# Designing a minibinder for the yippee-like protein At4g27745

This site asks a binder to cover greasy side chains while satisfying the polar and charged groups around them. The target is protein yippee-like At4g27745 from Andrographis paniculata, possibly a single domain of it, and the binder is a helical protein of 77 residues. Every structure and binding effect below comes from computation, not experiment.

Target sequence: MDDMAEVSAALPKTRIYSCCNCKNLIAFHNQIIPGDFQGRHGSAFLFSHAMNIRLGRSRHRKLTTGEYILADIYCEDCNSLLGWKFLLAEDDSEKYKEGNFLLDTSKVAEVEDED

Starting binder: MTQEEAVERLRELIKLLDPRNSEIKIAVRHQIRSGNFRPTKLENLIGEVKARRPRSNQKAIVDEIIEMIRILVKLAQ

At the start, binder helices 2 and 3 lie against the target's Phe28, with acidic target residues at the margins: Glu76, Asp77, Asp113 and Asp115. Each design is made from, and compared with, the best one so far, called the working design. Replacements are always in the binder.

## Design 1

Problem: In helix 2, His30 hydrogen-bonds to the backbone of target Lys23 and Arg33 grazes target Asp113 and Glu114. Glu48, in helix 3, hydrogen-bonds to and rests against target His49. What does His30Tyr/Arg33Gln/Glu48Met do?

Solution: Predicted affinity is about level, so the working design stays. The binder shifts. Tyr30 keeps the backbone bond and adds packing against target Ile16 and Leu25, Met48 trades target His49 for Met51, and Gln33 has no steady partner. Gains and losses may cancel.

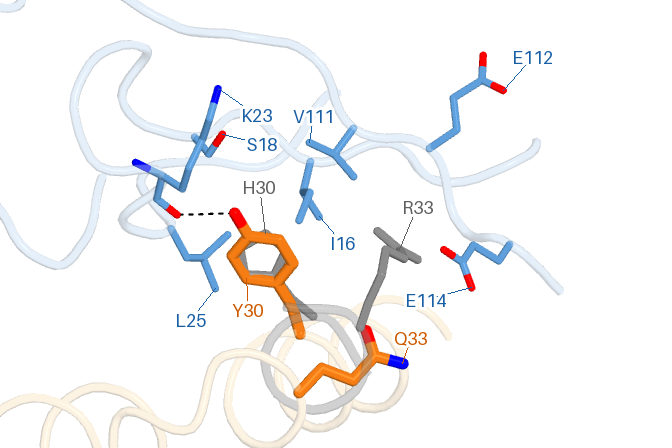
His30Tyr and Arg33Gln are shown near target Ile16, Lys23, Leu25 and Glu114, with old side chains gray, new ones orange and target residues blue. These views use one predicted model apiece and draw its polar contacts as dashes; the text counts only contacts that most of the models share.

## Design 2

Problem: Lys41, in helix 3, forms salt bridges with target Glu76 and Asp77 and leans on target Asn52. Binder Arg33 and Arg52 only skim the surface. How does Arg33Gly/Lys41Arg/Arg52Gln fare?

Solution: It is predicted to bind far worse and is dropped. No reliable pose emerges. Lost positive charge or a helix loosened by glycine could be responsible.

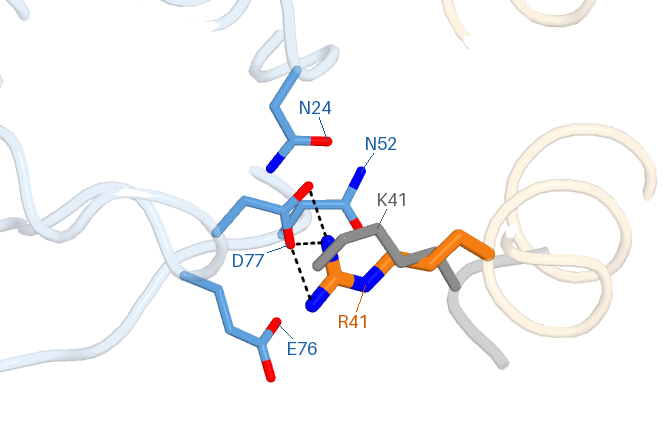
Lys41Arg is shown with target Asn24, Asn52, Glu76 and Asp77.

## Design 3

Problem: Ile26, in helix 2, packs against target Thr14, Phe28 and Asp113. Loop residue Arg38 pairs with target Asp77, while Arg33 is marginal. What follows from Ile26Met/Arg33Lys/Arg38Gln?

Solution: The set is predicted to impair binding severely and is discarded. The binder's placement becomes uncertain. Glutamine cannot form a salt bridge and methionine is floppier than isoleucine, but neither effect is isolated.

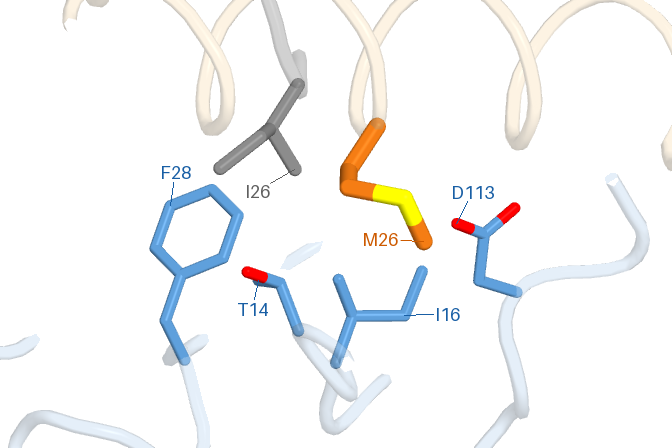
Ile26Met is shown with target Thr14, Ile16, Phe28 and Asp113.

## Design 4

Problem: Glu23, early in helix 2, lies on target Phe28 and hydrogen-bonds to target Gln31. Ile26 shares Phe28, and Glu48 bonds to target His49. What is the effect of Glu23Pro/Ile26Phe/Glu48Leu?

Solution: Predicted affinity falls steeply, and the design is set aside. With no dependable model of the complex, blame cannot be divided among these nonpolar replacements.

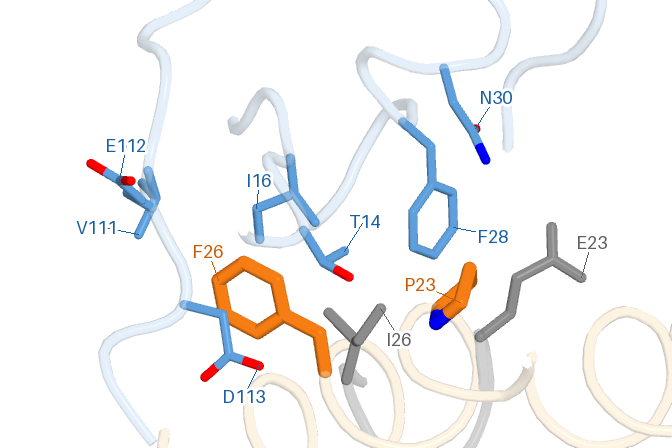
Ile26Phe and Glu23Pro are shown near target Thr14, Ile16, Phe28 and Asn30.

## Design 5

Problem: Ala60, in helix 4, has no lasting contact with the target. What does Ala60Asp change?

Solution: Predicted binding is essentially unchanged, and alanine stays. Asp60 finds no partner either, so its charge is probably too remote to matter.

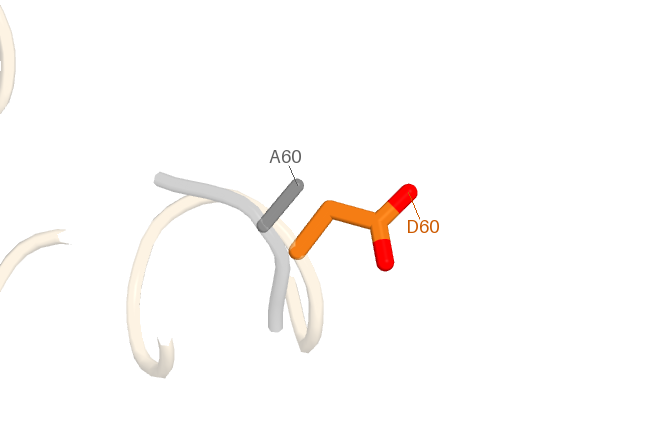
Ala60Asp is shown with no target residue near enough to draw.

## Design 6

Problem: Glu23 and Ile26 still share target Phe28, and Glu48 meets target His49. How does Glu23Phe/Ile26Leu/Glu48Val compare?

Solution: It is expected to hurt binding and is not kept. The model settles on no clear pose. Removing hydrogen-bonding groups or reshaping position 26 might contribute.

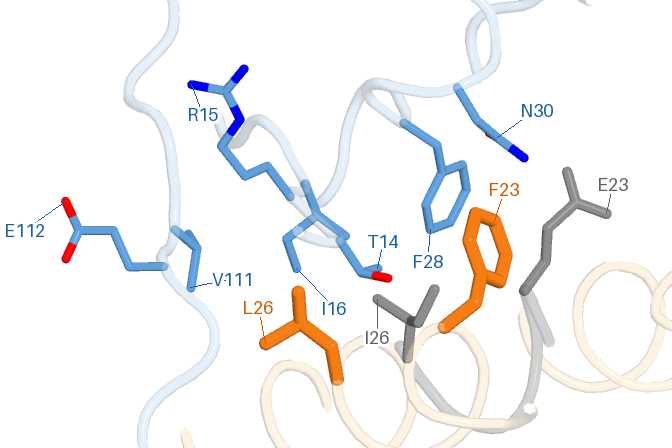
Ile26Leu and Glu23Phe are shown near target Thr14, Ile16, Phe28 and Asn30.

## Design 7

Problem: In helix 3, Leu45 packs against target Phe28 and Met51, while Arg52 brushes target Gln31 and His49. What comes of Leu45Ile/Arg52Lys?

Solution: The pair is predicted to destabilize the complex greatly and is rejected. No trustworthy pose remains. Both replacements preserve chemical class, which suggests that side-chain shape matters at one or both positions.

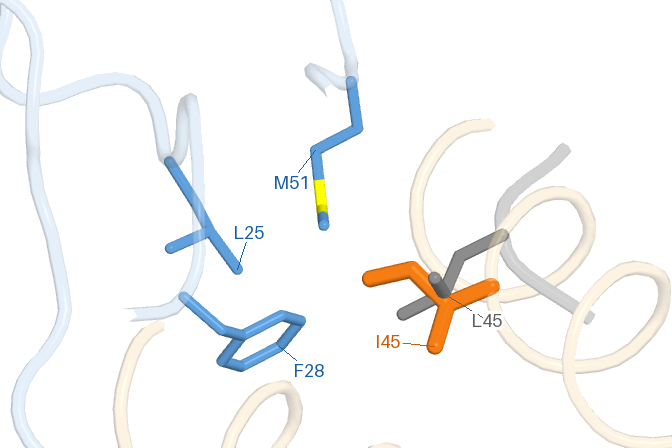
Leu45Ile is shown with target Leu25, Phe28 and Met51.

## Design 8

Problem: Glu23 contacts target Phe28 and Gln31. What does Glu23Pro do alone?

Solution: Predicted affinity rises sharply, making this the working design. Pro23 packs against target Thr14 and Phe28, and the binder repositions. Binder Ile26 moves from target Thr14 and Phe28 to Ile16 and Val111, binder Lys25 pairs with target Asp113, and binder Leu45 leaves target Met51.

Proline is often tolerated near the start of a helix, and removing a negative charge may suit this acidic target. The loss in Design 4 therefore seems to involve its other replacements.

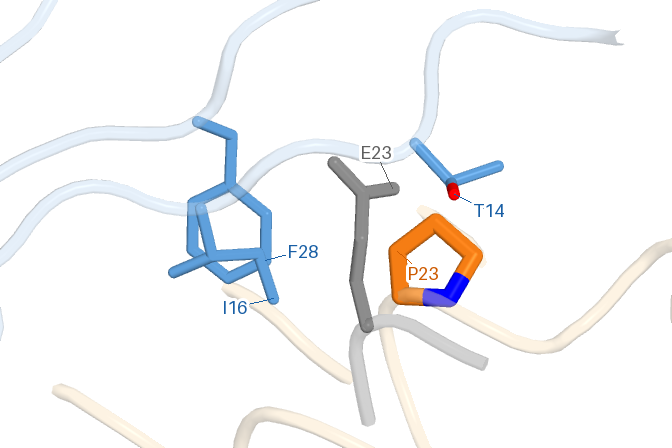
Glu23Pro is shown with target Thr14, Ile16 and Phe28, the old binder laid onto the new pose.

## Design 9

Problem: Loop residue Asp18 has no steady partner, and binder Gln31, in helix 2, grazes target Leu25. What happens with Asp18Asn/Gln31Arg?

Solution: The pair is predicted to improve binding and is carried forward. Asn18 remains free, and Arg31 only brushes target Asn52. In a shifted pose, binder Ile26 regains target Thr14 and Phe28 but leaves Val111, and binder His30 bonds to target Asn24. Binder Pro23 loses target Thr14, and binder Lys25 loses target Asp113. Direct contacts explain little, though a more positive binder may complement the target better.

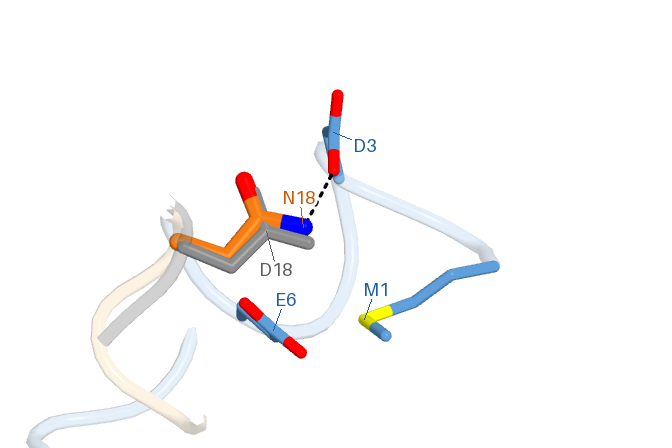
Asp18Asn is shown with target Met1, Asp3 and Glu6, the old binder laid onto the new pose.

## Design 10

Problem: Arg20, in the loop before helix 2, makes no consistent target contact. What is the result of Arg20Pro?

Solution: It is predicted to bind much worse, so arginine stays. Pro20 packs against target Leu11 and binder Arg33 bonds to the backbone of target Glu114, but binder Ser22 loses its hydrogen bond to target Thr14. Loop stiffening or lost charge may outweigh the new contacts.

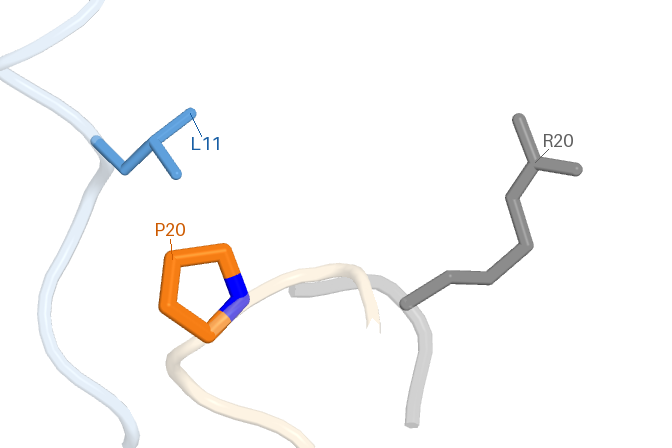
Arg20Pro is shown with target Leu11, the old binder laid onto the new pose.

## Design 11

Problem: Pro23 rests on target Phe28, and Ile26 on target Thr14, Ile16, Phe28 and Asp113. Arg29, also in helix 2, pairs with target Asp113 and lies against Asp115. How does Pro23Val/Ile26Met/Arg29Ile fare?

Solution: Predicted affinity falls a long way, and the working design stands. The docking is unresolved. Isoleucine cannot supply the salt bridge of Arg29, which is one possible cause.

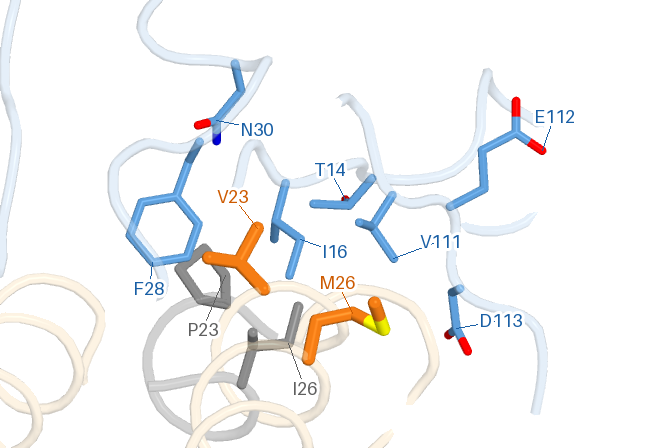
Ile26Met and Pro23Val are shown near target Thr14, Ile16, Phe28 and Asp113.

## Design 12

Problem: Beyond the packing of Ile26, Arg29 pairs with target Asp113, and Arg33 now pairs with target Asp115. What does Ile26Met/Arg29Lys/Arg33Glu do?

Solution: This set is expected to hurt binding badly and is dropped. No firm pose appears. Glu33 could repel the target's acidic tail, although Ile26Met also recurs from earlier large losses.

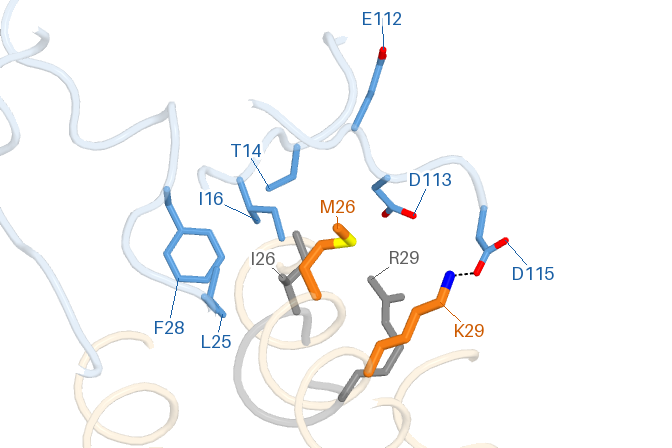
Ile26Met and Arg29Lys are shown near target Ile16, Phe28, Asp113 and Asp115.

## Design 13

Problem: Arg29 and Arg33 hold target Asp113 and Asp115, while loop residue Asn57 grazes target Met1. What follows from Arg29Ile/Arg33Gln/Asn57Asp?

Solution: The combination is predicted to destabilize the complex markedly and is not adopted. The pose is again uncertain. Neither salt bridge can form with these neutral side chains, a plausible but unisolated cause.

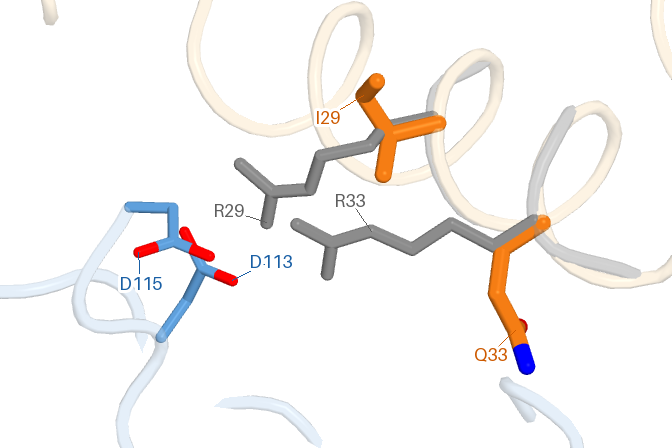
Arg29Ile and Arg33Gln are shown with target Asp113 and Asp115, the variant laid onto the earlier design's pose.

## Design 14

Problem: Arg9, in helix 1, has no steady target contact, Pro23 lies on target Phe28, and Asn57 skims target Met1. What is the effect of Arg9Lys/Pro23Gln/Asn57Asp?

Solution: It is predicted to bind better and becomes the working design. Gln23 keeps the Phe28 packing and hydrogen-bonds to target Asn30, while Lys9 and Asp57 have no steady partners. Binder Arg31 gains a bond to target Asn52, and binder Arg52 loses one to target Gln31. A neutral amide may suit this polar rim, but the gain belongs to the whole set.

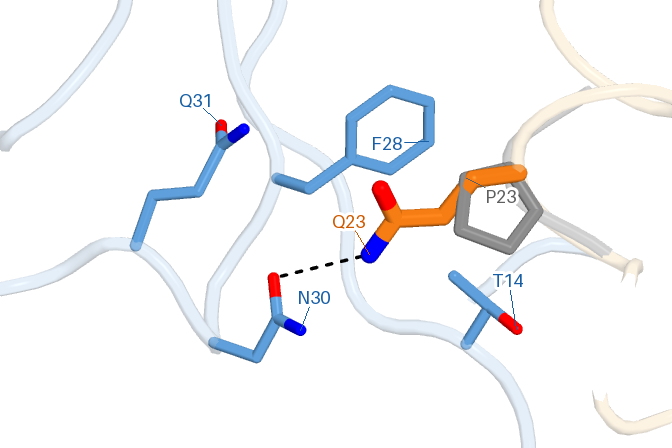
Pro23Gln is shown with target Thr14, Phe28, Asn30 and Gln31.

## Design 15

Problem: Glu48 hydrogen-bonds to target His49 and packs against both His49 and Met51. How does Glu48Asp compare?

Solution: Predicted affinity falls, so glutamate stays. Asp48 retains the hydrogen bond and the Met51 contact but no longer packs against His49. Since the charge is the same, the shorter reach is the likely cost.

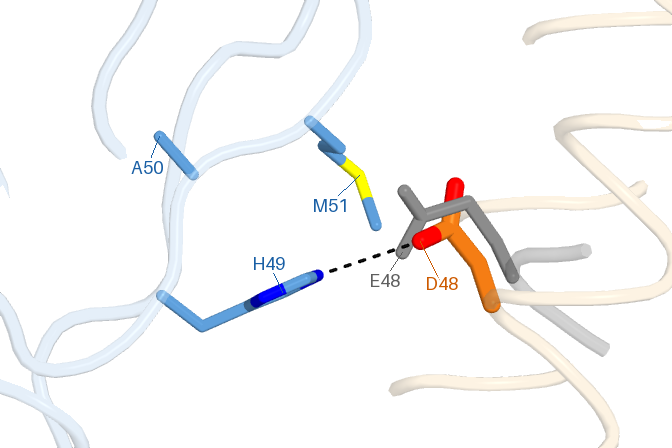
Glu48Asp is shown with target His49, Ala50 and Met51.

## Design 16

Problem: Lys9 is free of the target, Gln23 contacts target Phe28 and Asn30, and Arg31 bonds to target Asn52. What does Lys9Arg/Gln23Glu/Arg31Gln, which restores starting residues, do?

Solution: It is predicted to impair binding greatly and is discarded. No convincing pose is found. The loss fits a preference for a neutral position 23 and a more positive binder, without separating the two.

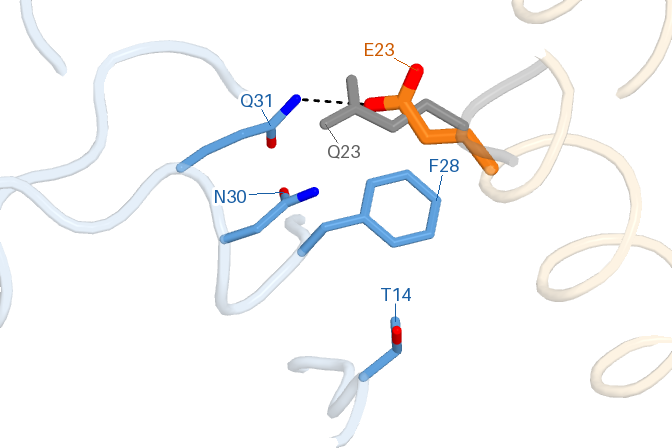
Gln23Glu is shown with target Thr14, Phe28, Asn30 and Gln31.

## Design 17

Problem: Arg29 forms a salt bridge with target Asp113. What comes of Arg29Tyr?

Solution: Predicted affinity falls heavily, and arginine is retained. Tyr29 makes no lasting contact, and binder His30 stops packing against target Asn24. As a lone replacement, this suggests that the charge pair is an important anchor.

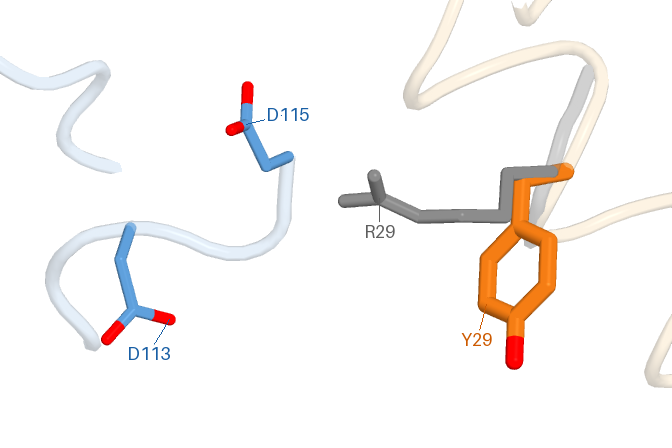
Arg29Tyr is shown with target Asp113 and Asp115.

## Design 18

Problem: Ile26 sits among target Thr14, Ile16, Phe28 and Asp113. What happens with Ile26Phe alone?

Solution: It is predicted to bind far worse and is rejected. Phe26 keeps the other partners but loses Ile16. A broad, flat ring probably fits less snugly than branched isoleucine, which may also bear on Design 4.

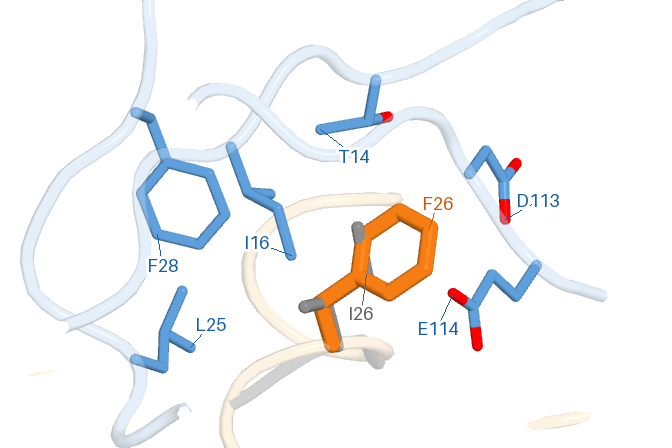
Ile26Phe is shown with target Thr14, Ile16, Phe28 and Asp113.

## Design 19

Problem: Ile26 occupies that same patch, neighboring Ala27 skims target Leu25 and Met51, and Glu48 engages target His49 and Met51. How does Ile26Ala/Ala27Val/Glu48Asp fare?

Solution: The set is expected to hurt binding greatly and is not kept. Ala26 reaches only target Phe28, Val27 packs against target Phe28 and Met51, and Asp48 merely grazes its partners. Binder Arg29 gains a bond to the backbone of target Glu114. Glu48Asp is already unfavorable alone, and reduced packing at position 26 probably adds to the loss.

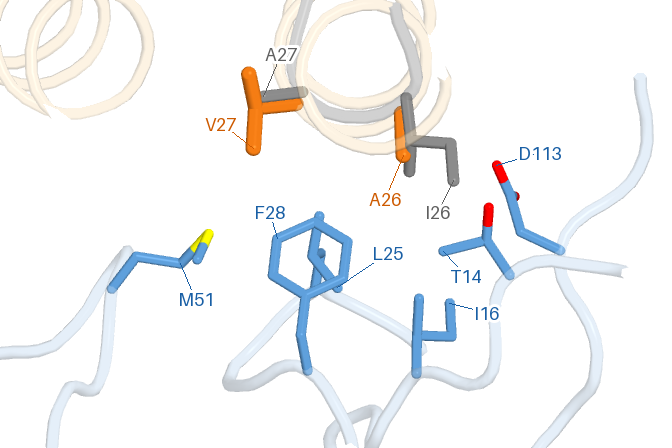
Ile26Ala and Ala27Val are shown near target Ile16, Leu25, Phe28 and Met51.

## The resulting binder

Design 14 is the best overall. It carries Arg9Lys/Asp18Asn/Glu23Gln/Gln31Arg/Asn57Asp relative to the start and is predicted to bind far better, with a confidently modelled interface.

Final binder: MTQEEAVEKLRELIKLLNPRNSQIKIAVRHRIRSGNFRPTKLENLIGEVKARRPRSDQKAIVDEIIEMIRILVKLAQ

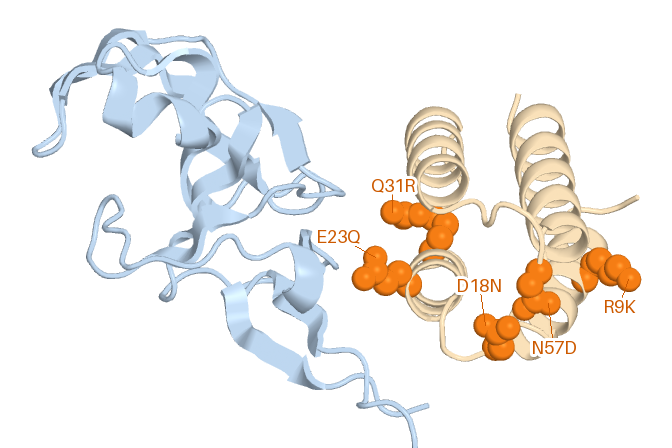
The final complex is shown with the target pale blue, the binder pale orange and side chains that differ from the start as orange spheres.

## What this target wants

The predictions favor a closely fitted helix 2. Binder Ile26 covers target Thr14, Ile16 and Phe28, and every design that replaces it is predicted to bind worse, though only phenylalanine is tried alone. Position 23 favors proline or glutamine over glutamate, with glutamine both touching target Phe28 and bonding to target Asn30.

At the acidic margins, the models favor positive side chains. Binder Arg29 pairs with target Asp113, Lys25 with target Asp115, and Lys41 with target Glu76 and Asp77. Only Arg29 has support from a lone replacement. Binder His30 and Arg31 add hydrogen bonds to target Asn24 and Asn52, respectively, while position 48 favors glutamate over the shorter aspartate against target His49.

The predictions argue against proline at binder position 20, against tyrosine at 29, against phenylalanine at 26, and, less directly, against stripping positive charge from the face that meets the target.